Side-chain replacements in a minibinder against an archaeal DUF5615 protein

The target is an archaeal DUF5615 domain-containing protein, or possibly one domain of it: MEERFLLDENVPVSIIEFLRRKGFQARRVTEAAGRGVSNGHVVDLAARSGEVILTLDSDFLIPRFNQTTKVIVVDVHPRTPPVVTQLLERYLEDCLSLLKTTKVVRVTKTGPILAENQ

The starting design is a 91-residue minibinder: NRSEAITRYMIRTLARLYNSYLEKAPANEEEDRLIRRAAEAGDEEGLIRLFEEAVKAYRRARQQGEEEGIRRQFRFMRRIYEAFMRRLEEQ

Here is the predicted structure of the unmutated complex.
Amino acid sequence: MEERFLLDENVPVSIIEFLRRKGFQARRVTEAAGRGVSNGHVVDLAARSGEVILTLDSDFLIPRFNQTTKVIVVDVHPRTPPVVTQLLERYLEDCLSLLKTTKVVRVTKTGPILAENQ
Amino acid sequence: NRSEAITRYMIRTLARLYNSYLEKAPANEEEDRLIRRAAEAGDEEGLIRLFEEAVKAYRRARQQGEEEGIRRQFRFMRRIYEAFMRRLEEQ
């Protein structure tokens, strides 16, 4: 469990603590580059650092945002800290396993889903 | 629950069998048709059987060093997993 996470601006701040309790390194985009950073810049940061992007923004499912780095898109409602945390507690390891075979995983209450149509 | 256990089995199988040198395989109409037929019929056990058959075919291709077969069967496994998860979402 040596993955490092770059958390998009829209991810609840408490998720950083959750990931750190699980033994992962995690930082927020706002800490690395400030507020209002474009999705393309987030991708560039993660690709240069070898980090996995964690985001609630489904725009990261668009191919140009997941060619050079790995992405987990959390697709759950409501997007409150307890709900997001519970989902990741249940499925984060499964997401990481799938990321060995793909660049992007969308995780829902049903489970992790491959975002590619191949 | 049973669906979650099957999901994890498929995920772990994909992760275990993945080779970093695998390239994307082209679409295979016959395989895609088999998946659609099982999925449209609501045949969960059929999807599981297709997955197990793909694993066996993958292992045979690997034993024989047949790279195209390896890529094709891995794609087939991934497509079955996608269909399985899509069915669960629709429920």
């Amino acid at each position: 469990m040596e993955e490092r996470f770059l958390l998009d601006e829209n991810v609840p701040v408490s998720i950083i603590e959750f990931l750190r309790r699980k033994g992962f390194q995690a930082r927020r985009v706002t800490e690395a580059a400030g507020r209002g950073v474009s999705n393309g810049h987030v991708v560039d940061l993660a690709a240069r650092s070898g980090e996995v992007i964690l985001t609630l923004d489904s725009d990261f499912l668009i191919p140009r945002f997941n060619q050079t780095t790995k992405v987990i898109v959390v697709d759950v409602h409501p997007r409150t800290p307890p709900v997001v945390t519970q989902l990741l507690e249940r499925y984060l390891e499964d997401c990481l396993s799938l990321l060995k075979t793909t660049k992007v995983v969308r995780v829902t209450k049903t489970g992790p889903i491959l975002a590619e149509n191949q | 629950n049973r669906s979650e256990a099957i999901t994890r089995y498929m995920i772990r199988t994909l992760a275990r069998l993945y080779n970093s040198y695998l390239e994307k395989a082209p679409a295979n109409e016959e395989e895609d048709r088999l998946i659609r037929r099982a999925a449209e019929a609501g045949d969960e056990e059929g999807l599981i059987r297709l997955f197990e058959e793909a694993v066996k075919a993958y292992r045979r291709a690997r034993q024989q060093g047949e790279e195209e077969g390896i890529r094709r069967q891995f794609r087939f496994m991934r497509r079955i997993y996608e269909a399985f998860m899509r069915r669960l979402e629709e429920q």

The site spans a helical face of the target (R90, Y91, D94, S97, L98, K100 and T101), strand residues (R106, T108 and G111 to L114) and loop residues (D75, T110 and E116 to Q118). The binder's first helix lies mainly against the helical face, and its fourth mainly against the strands and loops. All structures here are computed, and every statement about binding comes from evaluating those models, with nothing measured. Each variant is made from the running best, initially the starting design, and compared with it.

The binder bearing I11A and Y81H is predicted to stick to the target far less well than the running best. Binder I11 originally packs against the target's D94, L98 and P112, while binder Y81 rests on L98 and L114 and hydrogen-bonds to the P112 backbone. The variant cannot be placed on the target with confidence. Both replacements withdraw nonpolar surface from around L98, a plausible cause, although their effects cannot be separated.

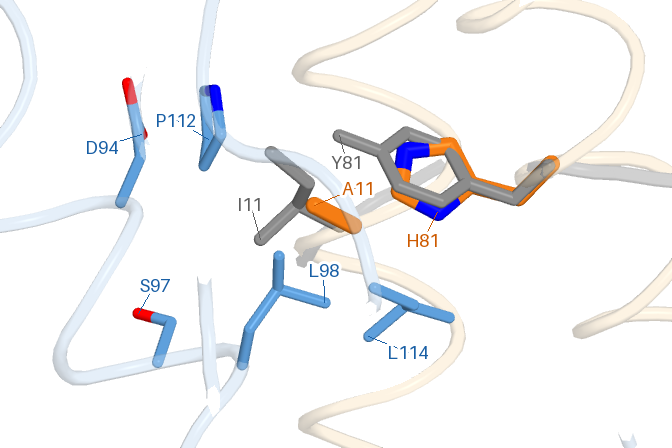
I11A and Y81H laid onto the earlier design's pose near D94, L98, P112 and L114, with old side chains in gray, new ones in orange and target residues in blue. Throughout, dashed lines are the polar contacts of just the one model drawn; a bond that most other predictions lack is treated as absent in the text.

The variant with Y18A and R86H binds more tightly in the prediction and becomes the running best. In a binder loop, Y18 lies against the target's K100 and T101, and the much smaller alanine keeps only T101. Position 86, in the fourth helix, has no steady target contact as either arginine or histidine. The ring at 18 thus seems dispensable, but the contacts do not explain the gain or show which replacement produces it.

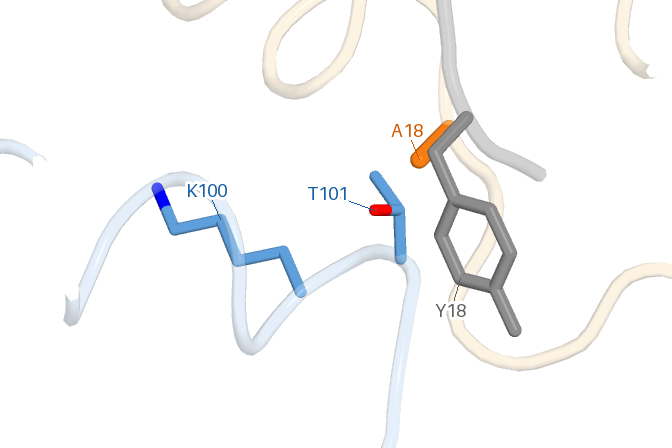
Y18A beside target residues K100 and T101.

L14I leaves a weaker predicted binder, and leucine is retained. L14, in the first helix, only grazes the target's L98 and T101. Isoleucine grazes T101 alone, and binder Y81 loses its packing on L98. Since the two side chains are equal in size and similarly hydrophobic, shape is the likely difference: isoleucine branches closer to the backbone and may fit less well among its neighbours.

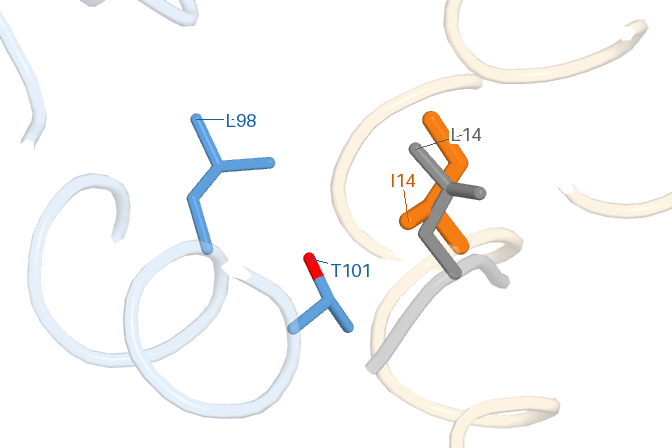
L14I beside target residues L98 and T101.

With L14F, the binder is expected to hold the target far more weakly than the running best. Phenylalanine packs on target L98, which leucine scarcely reaches, but binder I11 leaves P112 and binder R78 loses a hydrogen bond to the T101 backbone. The rigid ring appears to make its own contact at the expense of the surrounding fit.

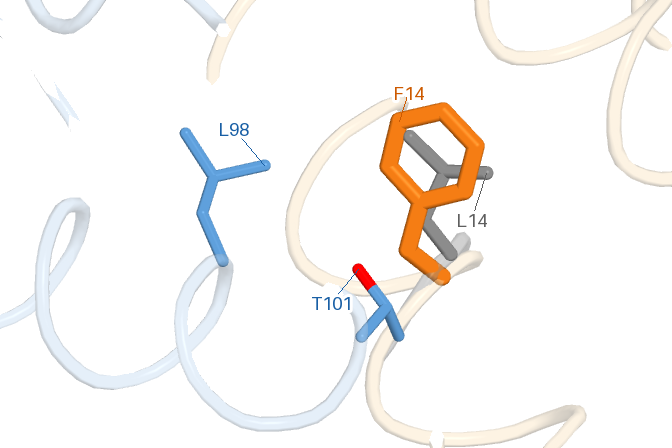
L14F beside target residues L98 and T101.

The L14Y variant is also modelled as binding far less tightly. Leucine's light contact with the target's L98 and T101 gives way to a complex with no reliable pose, so the new contacts cannot be described. Together with isoleucine and phenylalanine, tyrosine suggests a space that suits leucine's shape and accommodates rings especially badly.

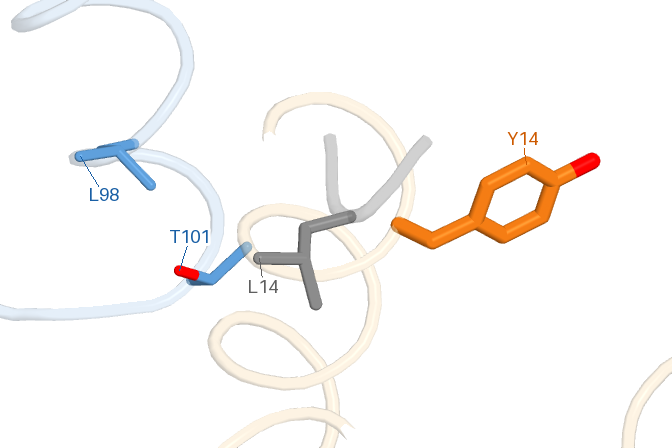
L14Y laid onto the earlier design's pose near target residues L98 and T101.

L88K leaves predicted binding about the same, and the running best stands. Near the end of the fourth helix, leucine and lysine both pack on target T110, although the variant lacks the bond from binder R78 to the T101 backbone. Lysine's hydrocarbon stem can probably stand in for leucine at this edge while its charge stays in water.

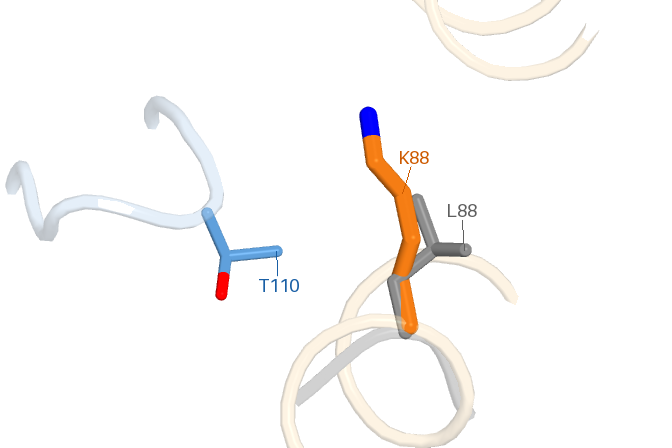
L88K beside target residue T110.

The binder carrying R8Y is computed to stick less well than the running best. From the first helix, R8 packs against target D94, forms a salt bridge with it and hydrogen-bonds to the R90 backbone. Tyrosine instead lies on Y91, and the pose shifts. Binder R12 takes over the salt bridge and A15 moves from S97 to D94, while E4 loses its pairing with R90 and I11 its packing on D94. Arginine's reach and charge therefore seem to help set the helix's position.

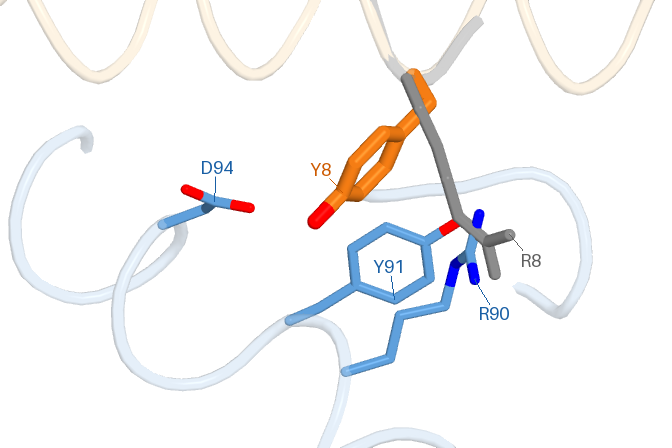
R8Y near target residues R90, Y91 and D94, with the old binder laid onto the new pose.

The E82N variant is predicted to bind more tightly and becomes the running best. In the fourth helix, E82 simply packs on target L114, whereas asparagine also hydrogen-bonds to that residue's backbone. A short, neutral amide can both donate and accept hydrogen bonds, which suits an exposed strand and may account for the gain. The improvement comes even though binder M85 and L88 leave T110 and binder E89 approaches the similarly charged D75.

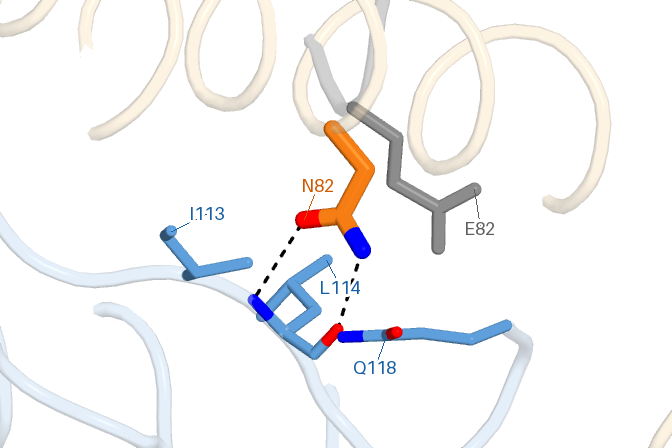
E82N beside target residues I113, L114 and Q118.

I11H makes a far weaker binder in the model. Histidine keeps isoleucine's packing on the target's D94 and L98 and adds a hydrogen bond to D94, but it no longer reaches P112. Binder R8 loses its packing on D94 and its bond to R90, and Y81 leaves L98, although M85 gains I113. A polar ring seems a poor substitute for an aliphatic group between leucine and proline, even with a hydrogen bond to offer.

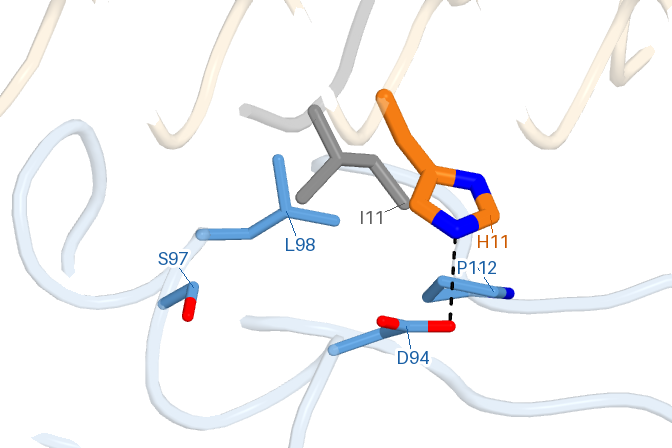
I11H among target residues D94, S97, L98 and P112.

The binder with A15Y is expected to stick about as well as the running best, so alanine stays. A15, in the first helix, packs on target S97, and tyrosine keeps this contact while extending to K100. There is evidently room for a ring here, but covering a flexible, probably exposed lysine brings no clear benefit.

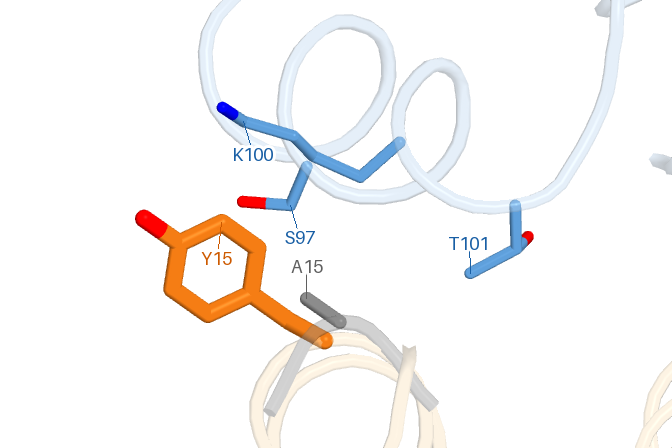
A15Y beside target residues S97, K100 and T101.

The L22I variant binds about as tightly in the prediction and is not adopted. Neither leucine nor isoleucine at this binder loop position maintains contact with the target, so the change in branching presumably has little to disturb.

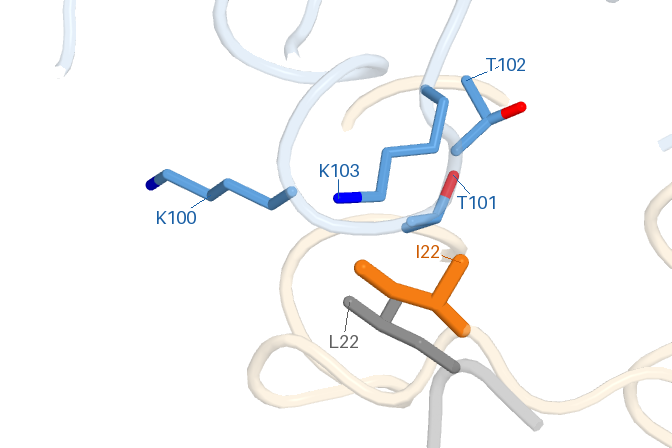
L22I near target residues K100, T101, T102 and K103.

E4I together with K24I leaves predicted binding essentially level, and neither is kept. At the start of the first helix, E4 forms a salt bridge with target R90, which isoleucine only brushes. The binder's loop residue K24 makes slight contact with N117, and its replacement has no steady partner. Binder E89 also moves away from D75. The salt bridge appears expendable, though opposing effects could cancel in a double replacement.

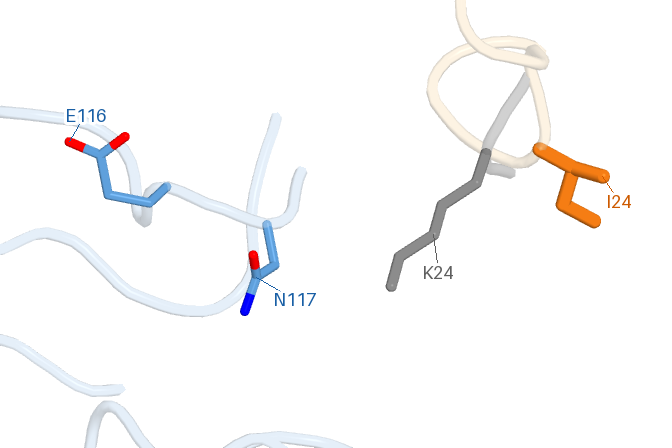
K24I near target residues E116 and N117.

With L22M, the binder is modelled as sticking about as well as the running best, which is unchanged. Methionine reaches from the loop to pack on the target's K100 and T101, where leucine has no lasting contact, and binder M85 gains I113. As with A15Y, extra coverage of this polar end of the target helix seems to count for little.

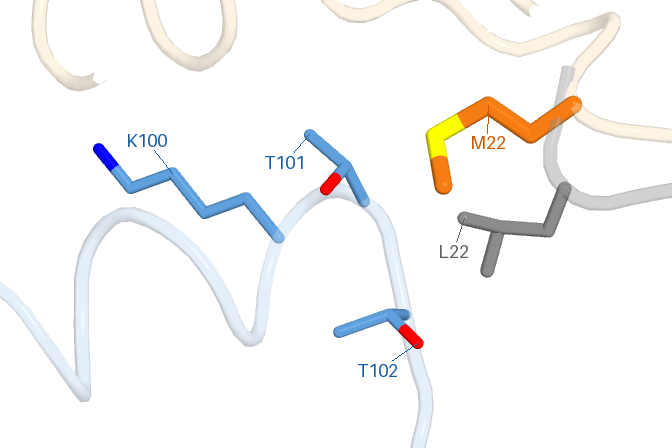
L22M beside target residues K100, T101 and T102.

The I11K variant is computed to bind less tightly than the running best. Lysine preserves isoleucine's packing on the target's D94, L98 and P112 and adds a salt bridge to D94, while binder L14 gains packing on L98 and M85 on I113. However, binder R8 loses both its hold on D94 and its bond to R90. Lysine probably competes with R8 for the same carboxylate, while its nonpolar stem may explain why it costs less than histidine.

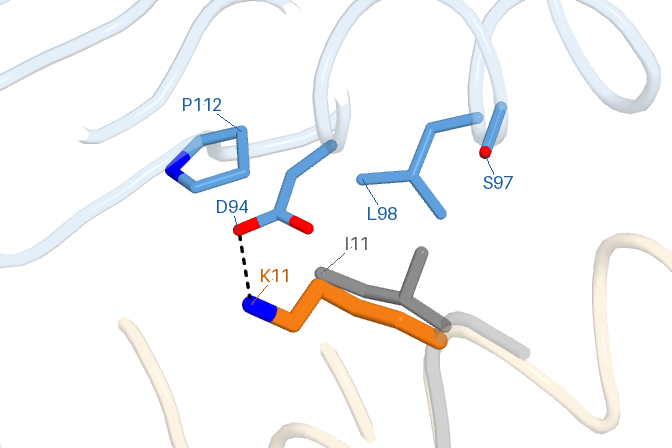
I11K among target residues D94, S97, L98 and P112.

L14Q combined with E89F gives a far weaker predicted binder. Where leucine barely meets the target, glutamine packs on L98 and T101 and hydrogen-bonds to T101 through both side chain and backbone. At the end of the fourth helix, phenylalanine packs on target T108, giving up glutamate's salt bridge with R106 and packing on I113, along with its unfavorable proximity to D75. Binder L88 regains T110, but R8 loses its packing on D94 and its bond to R90. Either a polar group at 14 or the missing salt bridge could be responsible, and the pair does not distinguish them.

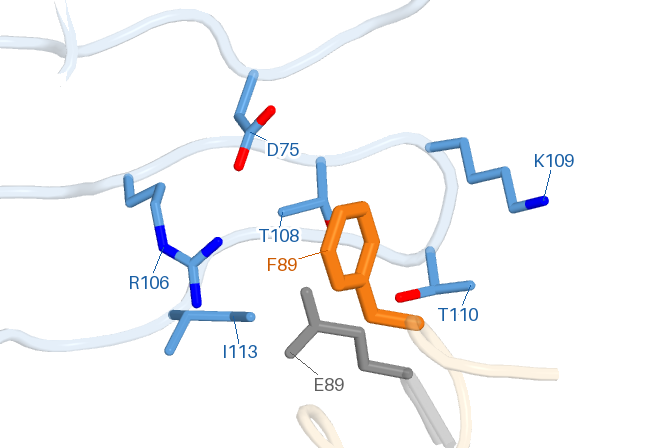
E89F near target residues D75, R106, T108, T110 and I113.

The binder bearing R78K is predicted to stick better and becomes the running best. By this stage R78, in the fourth helix, only packs on target L114, without the bond to the T101 backbone seen in an earlier model. Lysine keeps the packing and makes that bond. Its shorter side chain retains the positive charge and may place a donor more readily against a backbone carbonyl at the end of the target helix.

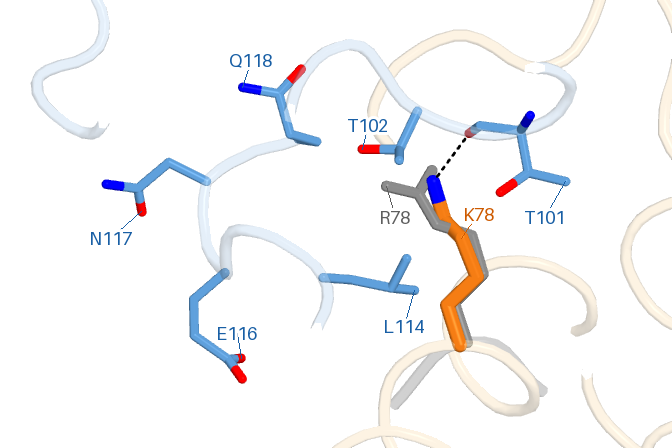
R78K among target residues T101, T102, L114 and E116.

The R2S variant is expected to bind about as tightly as the running best and is set aside. Position 2, at the tip of the first helix, has no steady target contact with either side chain, consistent with its size and charge mattering little.

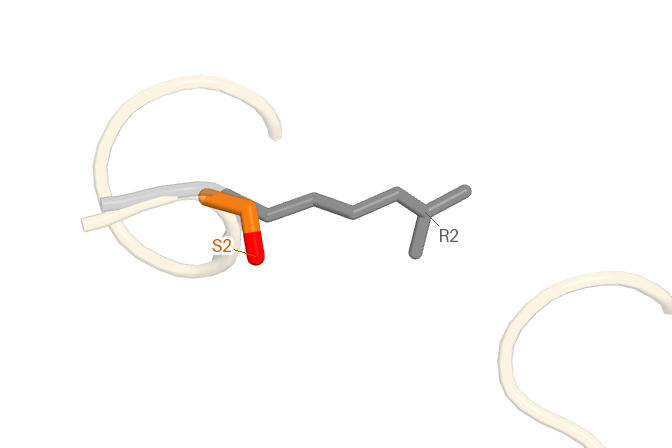
R2S, with no target residue close enough to be drawn.

R87I leaves an equally good binder, roughly, by prediction, and arginine remains. Neither residue at this fourth-helix position holds a contact with the target. Nearby, binder M85 and E89 settle on T110 and E89 moves away from D75, but these adjustments bring no clear advantage.

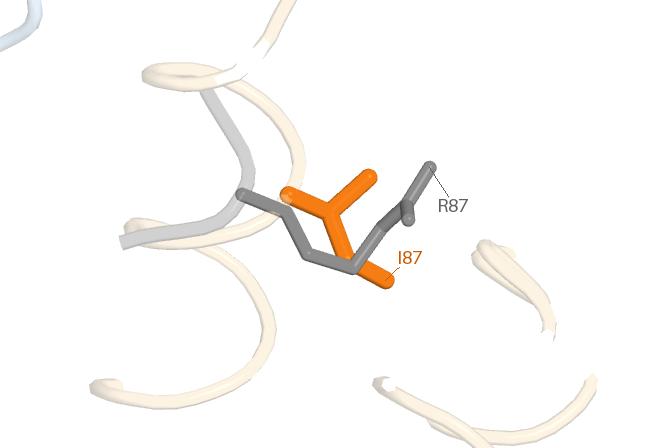
R87I, with no target residue close enough to be drawn.

The binder with E4Y is modelled as sticking about as well as the running best and does not replace it. Tyrosine exchanges glutamate's salt bridge with target R90 for packing on Y91. Binder R8 loses its bond to the R90 backbone, and E89 is no longer close to D75. Like the earlier variant containing E4I, this suggests that position 4 needs no particular charge.

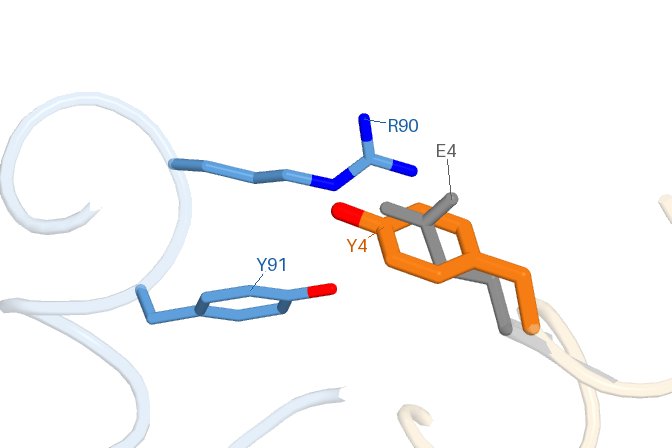
E4Y beside target residues R90 and Y91.

The best design overall carries Y18A, R78K, E82N and R86H. It has a confidently modelled interface and is predicted to bind far better than the starting design. In this model, binder A18 rests on target K100 and H86 now packs on I113.

Its sequence is: NRSEAITRYMIRTLARLANSYLEKAPANEEEDRLIRRAAEAGDEEGLIRLFEEAVKAYRRARQQGEEEGIRRQFRFMKRIYNAFMHRLEEQ

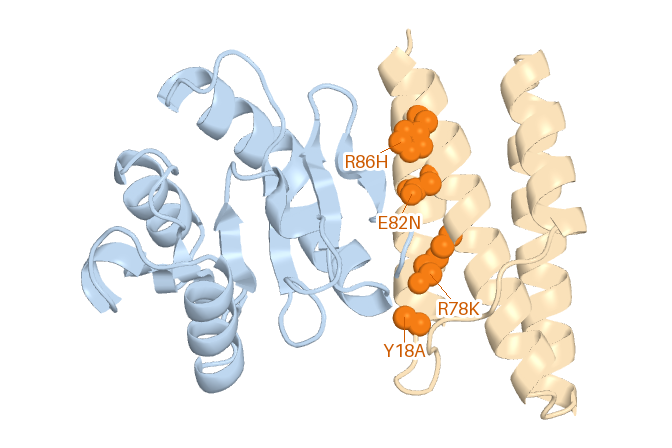
The whole final complex, with the target in pale blue, the binder in pale orange and side chains that differ from the start as orange spheres.

Against this target, the predictions favor a closely fitted nonpolar centre around L98, P112 and L114. The binder supplies it through isoleucine at 11, leucine at 14 and tyrosine at 81, although Y81 is only ever replaced together with I11. Around that centre, they favor arginine at 8 paired with target D94, and side chains that hydrogen-bond to the target backbone: lysine at 78 for T101 and asparagine at 82 for L114. Glutamate at 89, paired with target R106, is reasonable to keep, though its own contribution is unresolved.

Binder positions 2, 4, 15, 22, 24, 87 and 88 tolerate the replacements tried, and added packing near target K100 brings no clear predicted gain. The models argue against histidine or lysine at 11, rings or branching next to the backbone at 14, and tyrosine in place of the arginine at 8. Above all, they disfavor new contacts in the centre that displace those of neighbouring binder residues.